# Side-chain swaps in a minibinder against a Pasteurellaceae phage-related protein

The target is a phage-related protein from Pasteurellaceae, possibly a single domain of it. Its site combines strands and loops, and the binder is a 66-residue design with two helices.

Target sequence: MKELFNFKVQWGMQLDFKPKVDVIKFGDGYEQRRVESINSIPLSTTATIRYHKTRERNMIGSLDSFLMRHGGYKSFEWIPPGESKRILIVCSEWSKIDNGPYVEYSLQFRQVFN

Starting binder: SPLSPSERRRLQRQAFSNRLRFSETSHRAQQAIRRGASGAEIRRLVARLRYLARRIEELMAELKAN

In silico complex, binder last:
Amino acid sequence: MKELFNFKVQWGMQLDFKPKVDVIKFGDGYEQRRVESINSIPLSTTATIRYHKTRERNMIGSLDSFLMRHGGYKSFEWIPPGESKRILIVCSEWSKIDNGPYVEYSLQFRQVFN
Amino acid sequence: SPLSPSERRRLQRQAFSNRLRFSETSHRAQQAIRRGASGAEIRRLVARLRYLARRIEELMAELKAN
């Protein structure tokens, strides 16, 4: 069972979308025989989180622990802001920046499928 | 005229939502092709992908133009 990423993210809008959707018909018109090339980039987005160093110290500890135990390779579930469904994500890398009274995370999310 | 901040946020969320639907539908289409699903099922999935792609492009163009 996958853990749920239960940390509130700031909304990031990073859409690089240039899809191609073509259907190649076979000689008898049977479309199943030739795999359609769907040239789309897997969903990737940058999630950002800011925590106050003292007021939200427990959240920083929890997020650090969550990211470390997934190790950049284990998938987890996430419900993006404004959505109702869980999707599977791998956080392939992250950064943590000291910004005065706050810590700021930049998390590279990539959608995966079972 | 320019989009209000709330209108821009709404369009951005719609574009992201459609991008998610495109990714899921693309995965379903690839799986359906691999398992030899009917031509009717494949056509429905491809039509949905084409609609989603068009919708995302429209939303992104509106965001860029404003």
């Amino acid at each position: 069972m996958k853990e749920l990423f239960n940390f509130k993210v700031q909304w990031g809008m990073q859409l690089d979308f240039k899809p191609k959707v073509d259907v190649i018909k076979f000689g008898d018109g049977y479309e199943q025989r030739r795999v359609e090339s769907i040239n789309s980039i897997p969903l990737s987005t940058t999630a950002t989180i800011r925590y106050h160093k003292t007021r939200e110290r427990n959240m920083i500890g929890s997020l650090d622990s969550f990211l470390m135990r997934h190790g950049g390779y284990k998938s987890f579930e996430w419900i993006p802001p404004g959505e109702s469904k869980r999707i599977l994500i791998v956080c392939s890398e992250w950064s943590k920046i000291d910004n005065g009274p706050y810590v700021e995370y930049s998390l590279q999310f990539r959608q995966v499928f079972n | 005229s320019p989009l209000s901040p709330s209108e821009r946020r709404r369009l951005q969320r719609q574009a992201f939502s459609n991008r998610l639907r495109f990714s899921e539908t693309s995965h379903r289409a690839q799986q359906a092709i691999r398992r030899g699903a009917s031509g009717a099922e494949i056509r429905r999935l491809v039509a949905r992908l084409r609609y989603l792609a068009r919708r995302i492009e429209e939303l992104m163009a509106e965001l860029k133009a404003n």

Initially, the binder's first helix lies against target residues including Trp11, Leu15, Phe17, Leu43 and Glu83, while its second meets Phe17, Pro19 and Val21. All structures and outcomes here come from prediction, and none is a laboratory measurement. Each mutant is made from, and compared with, the incumbent, the best design so far.

## 1. Q12M/G36E/R50Q

Computed binding is essentially unchanged. Binder Gln50 rests on target Val21 as arginine did, Met12 only grazes the target, and position 36 remains out of contact. The starting design stays the incumbent.

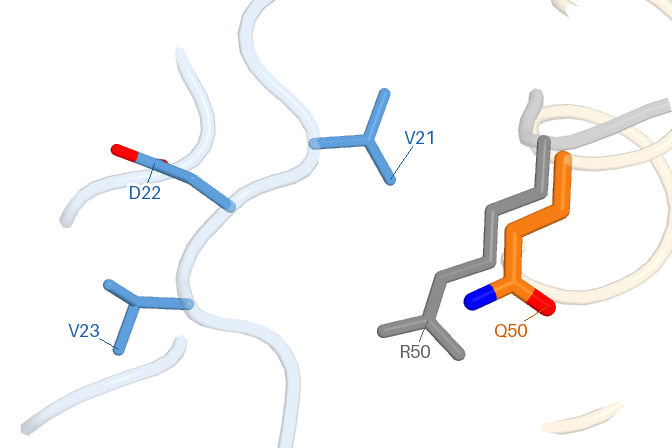
R50Q beside target Val21, Asp22 and Val23, with the old side chain gray, the new one orange and target residues blue. These views use one predicted model apiece and draw its polar contacts as dashes; the description keeps to bonds found in a majority of the models.

## 2. R19M/H27V/S38T

This mutant scores below the incumbent and cannot be placed reliably on the target. Binder Arg19 had hydrogen-bonded to the backbone of target Ile41 and Pro42, which methionine's side chain cannot do, and binder His27 had lain against target Phe113. Either change could contribute.

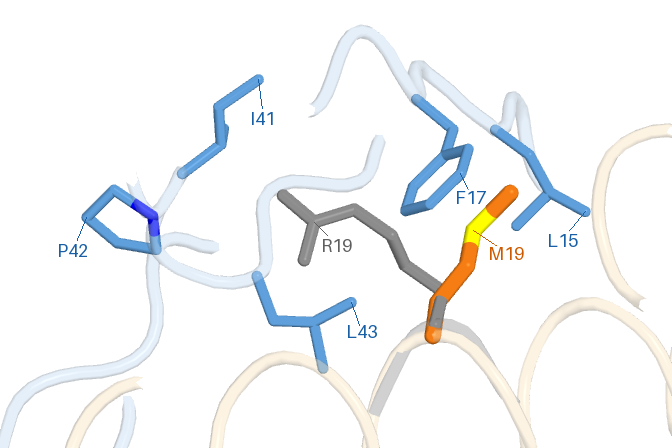
R19M with target Leu15, Phe17, Ile41, Pro42 and Leu43.

## 3. A15W/F16M/L20N

Predicted binding is much weaker, and the binding mode becomes uncertain. Binder Phe16 had nestled among target Met13, Leu15, Leu43 and Pro80, with binder Leu20 against target Glu83 and Ile87. Losing these nonpolar side chains plausibly hurts, though the bulky tryptophan may too.

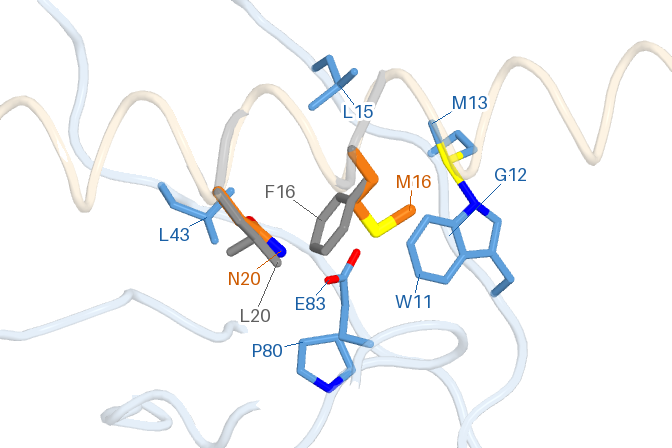
F16M and L20N, overlaid on the earlier design's pose, near target Leu15, Leu43, Pro80 and Glu83.

## 4. F22P/H27K/R43H

These swaps are predicted to destabilize the complex greatly, leaving no dependable arrangement. Binder Phe22 had covered target Phe17, Pro19 and Val21. Proline removes that ring and probably distorts the first helix, although its effect cannot be separated from the other swaps.

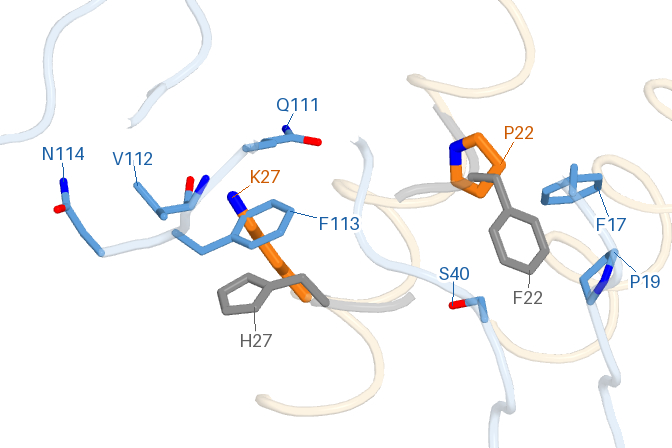
F22P and H27K, overlaid on the earlier design's pose, near target Phe17, Pro19 and Phe113.

## 5. E24N/Q30E/R50N

Computed binding goes up, and this mutant becomes the incumbent. Binder positions 24 and 30 previously only brushed the target. Now Asn24 hydrogen-bonds to target Gln111, as does binder Ser23, and Glu30 bonds to the side chain and backbone of target Ser40. Binder Asn50 largely leaves target Val21. The new polar contacts may explain the gain, but no swap is tested alone.

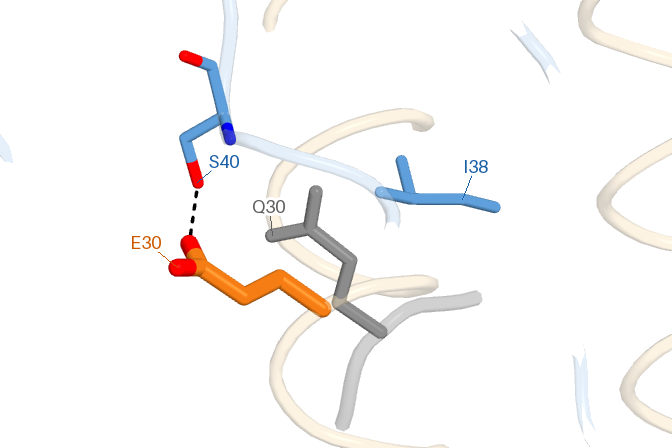
Q30E with target Ile38 and Ser40.

## 6. R19M/N24E/E30Q

The mutant scores below the incumbent. Binder Met19 retains target Leu15 and Phe17 but loses Leu43 and arginine's backbone bonds. Binder Glu24 trades target Gln111 for a salt bridge with Lys85, and binder Gln30 bonds to the backbone of target Ile38 instead of Ser40. The salt bridge apparently does not offset the losses.

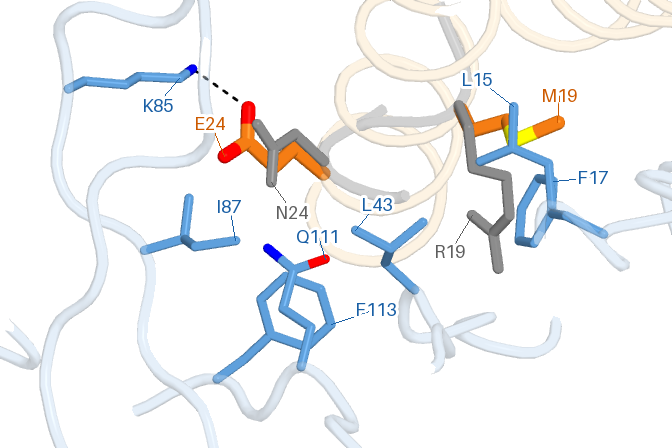
R19M and N24E with target Leu15, Phe17, Lys85 and Gln111.

## 7. R19V/H27W/L63M

Predicted binding holds about level, so the incumbent stays. Binder Val19 touches target Leu15 and Phe17 without arginine's hydrogen bonds. Binder Trp27 spreads over target Ser40, Phe113 and Asn114 but loses histidine's bond to Ser40, while binder Met63 makes no lasting contact. Gains and losses may cancel.

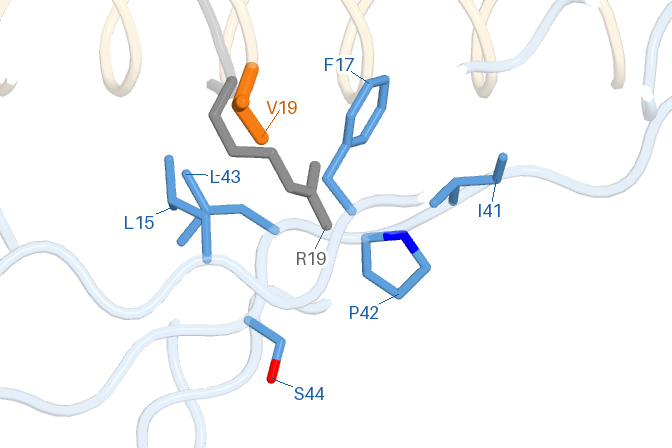
R19V with target Leu15, Phe17, Ile41 and Leu43.

## 8. F22V

This swap leaves computed binding about the same and is not retained. Binder Val22 keeps phenylalanine's contact with target Ile41 but no longer reaches Phe17. In this background, the aromatic ring appears dispensable.

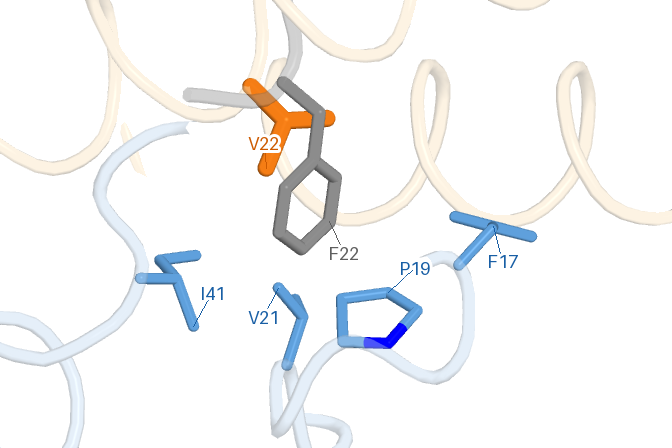
F22V with target Phe17, Pro19, Val21 and Ile41.

## 9. A15K/N24T/A40L

Computed binding goes down sharply. Binder Lys15 gains contact with target Leu15, and binder Leu40 stays clear of the target. Binder Thr24 loses asparagine's hydrogen bond to target Gln111, while binder Phe22 and Ser26 both release target Ile41. The middle of the first helix seems less well seated, though the responsible swap is unknown.

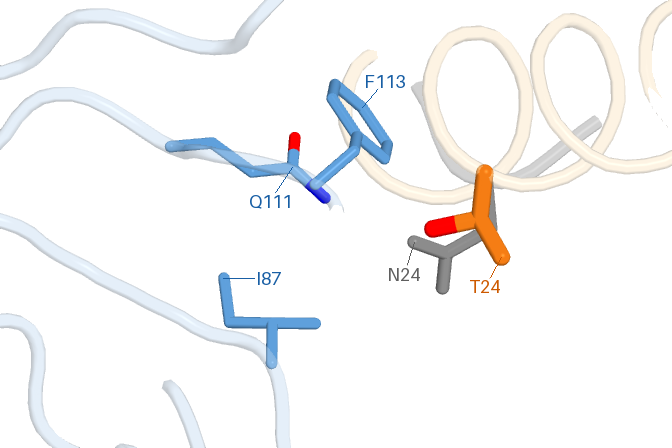
N24T with target Ile87, Gln111 and Phe113.

## 10. R43H

The mutant scores level with the incumbent, which stays. Binder Arg43 lay against target Phe26, whereas histidine only skims Phe26 and Arg33. That contact may matter little, or new contacts from the first helix to target Ser37 and Ile38 may compensate.

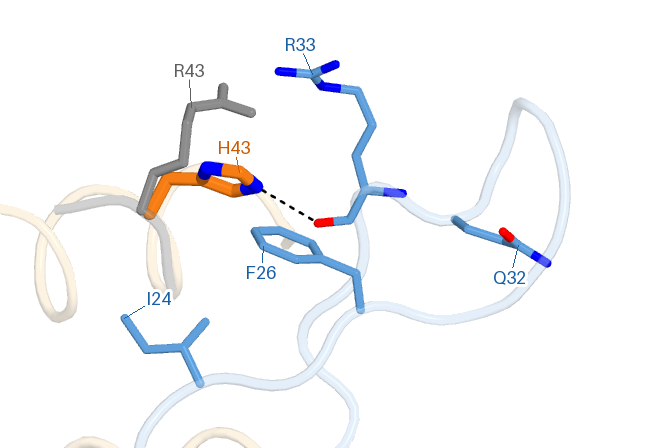
R43H with target Ile24, Phe26 and Arg33.

## 11. F16R/S23N/E30P

Predicted binding is far weaker, with no trustworthy placement. Binder Phe16 had occupied a largely nonpolar patch of target Trp11, Leu43, Thr45, Trp78 and Pro80, an unlikely home for a charge. Binder Ser23 had bonded to the backbone of target Ile41 and Leu43, where asparagine may not fit. Proline at binder position 30 cannot reproduce glutamate's bonds to target Ser40.

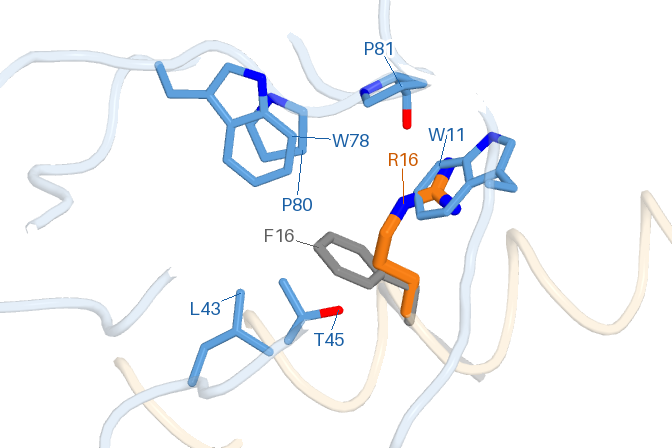
F16R, overlaid on the earlier design's pose, among target Trp11, Leu43, Trp78 and Pro80.

## 12. S26L

Computed binding hardly moves, and the swap is dropped. Binder Ser26 hydrogen-bonded to the backbone of target Ile41, whereas leucine leans on Ser40. That bond seems replaceable, perhaps helped by new contacts from binder Arg9 and Arg13 to target Trp11 and Pro81, respectively.

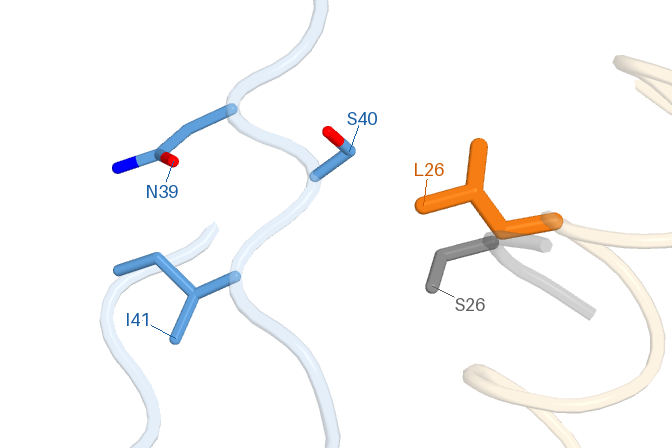
S26L with target Asn39, Ser40 and Ile41.

## 13. F16P/A29K/I56F

This combination is predicted to destabilize the complex severely, and its orientation is unresolved. Proline removes the binder's Phe16 ring and probably disturbs the helix. Larger side chains also replace binder Ala29, beside target Ile38, and binder Ile56, beside target Phe17, so crowding may contribute.

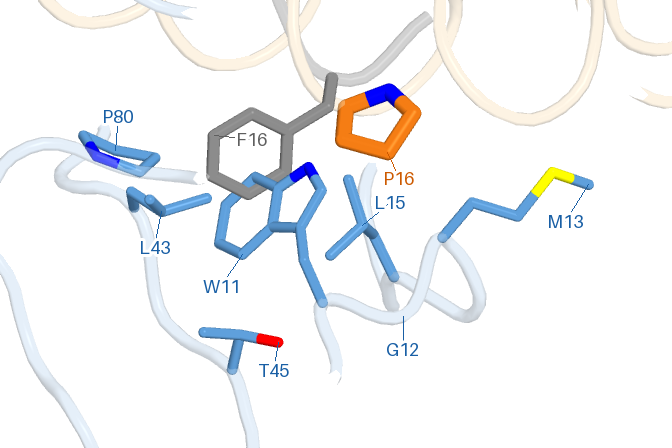
F16P with target Trp11, Leu15, Leu43 and Pro80.

## 14. E30Q/Q31M/A53Q

Predicted binding is comparable, and the incumbent remains. Binder Gln30 replaces glutamate's bonds to target Ser40 with one to the Ile38 backbone. Binder Gln53 touches target Phe17 as alanine did, and position 31 stays out of contact. Position 30 therefore seems not to require a charge.

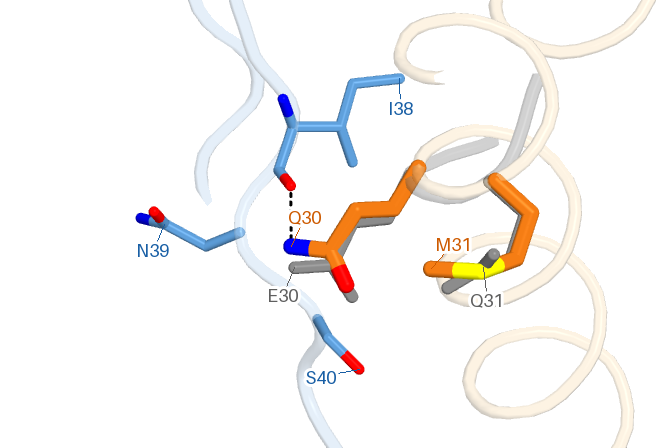
E30Q and Q31M near target Ile38, Asn39 and Ser40.

## 15. R19V

Alone, this swap is predicted to stabilize the complex, giving a new incumbent. Binder Val19 gives up arginine's backbone bonds but keeps target Leu15, Phe17 and Leu43. Binder Phe16 gains target Leu15, and binder Leu20 gains target Leu43. A compact, uncharged side chain may let the helix settle into this nonpolar surface. The companion swaps in mutant 7 may have masked that benefit.

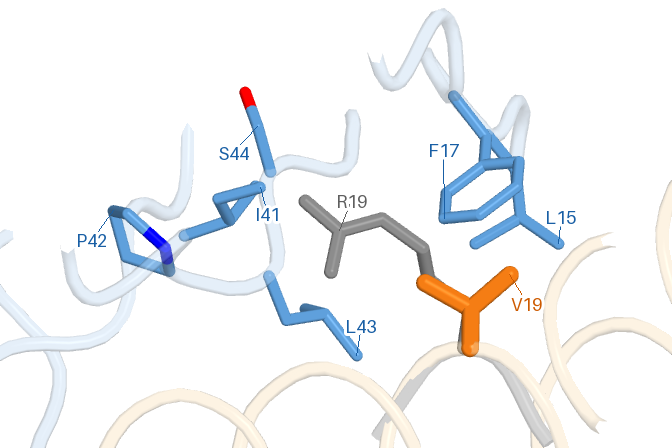
R19V with target Leu15, Phe17, Pro42 and Leu43.

## 16. A29G/I56T/E57D

The mutant scores above the incumbent and replaces it. Binder Gly29 mostly withdraws from target Ile38, Thr56 keeps isoleucine's contact with target Phe17, and Asp57 just reaches that ring. Elsewhere, binder Arg21 forms a salt bridge with target Glu83, and binder Phe22 adds target Val23. The smaller side chains may permit a better fit, but their own contacts do not explain the gain.

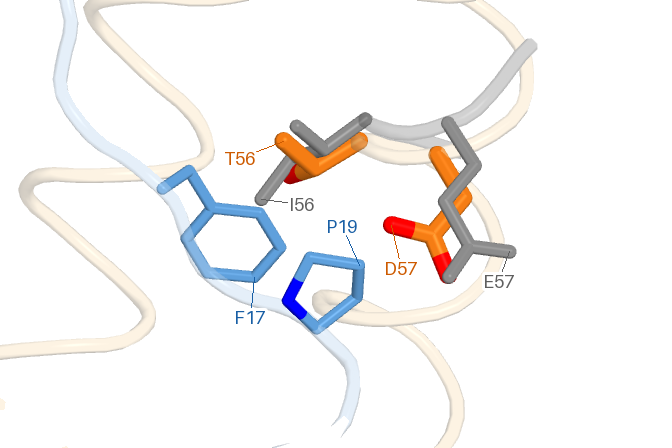
I56T and E57D with target Phe17 and Pro19.

## 17. F22M

Computed binding goes down steeply. Binder Phe22 lay against target Phe17, Val23 and Ile41, whereas methionine holds no stable contact, and the salt bridge to target Glu83 disappears. Since valine was tolerated earlier, methionine's flexibility may be the problem, or this incumbent may depend more on the ring.

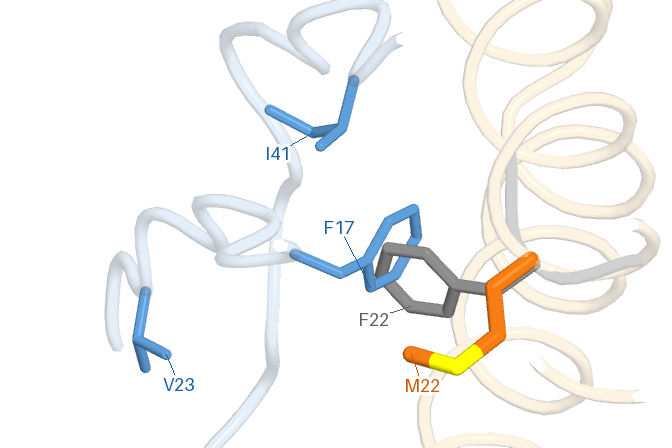
F22M with target Phe17, Val23 and Ile41.

## The best design and what the target favors

Mutant 16 is the best overall, carrying R19V/E24N/A29G/Q30E/R50N/I56T/E57D. It scores far above the start, and its interface is predicted with confidence.

Final binder: SPLSPSERRRLQRQAFSNVLRFSNTSHRGEQAIRRGASGAEIRRLVARLNYLARRTDELMAELKAN

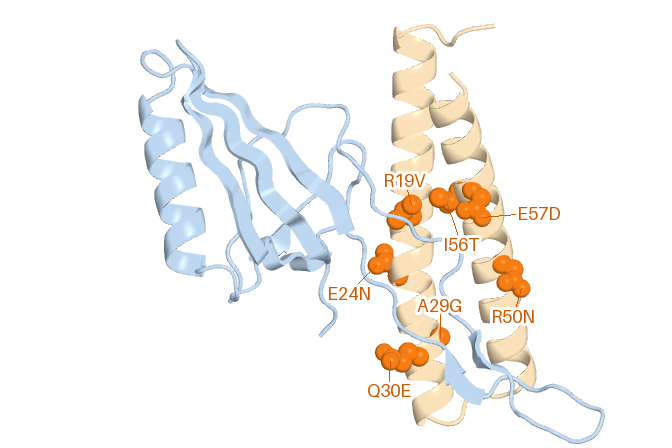
The final complex, with the target pale blue, the binder pale orange and side chains that differ from the start as orange spheres.

The predictions favor a first helix that presents nonpolar side chains to target Leu15, Phe17, Leu43 and their neighbors: an aromatic ring at binder position 16, compact valine at 19, leucine at 20 and phenylalanine at 22. Only positions 19 and 22 among these are tested alone.

Polar binder residues complete the modelled interface, with Arg21 facing target Glu83, Ser23 the backbone of target Ile41 and Leu43, Asn24 target Gln111, and His27 and Glu30 target Ser40. Small side chains suit binder positions 29 and 56, while 26, 30 and 43 allow some variation.

The predictions argue against proline in the first helix, replacing binder Phe16 or Asn24, and methionine at binder position 19 or 22. Of these cautions, only F22M rests on a single swap.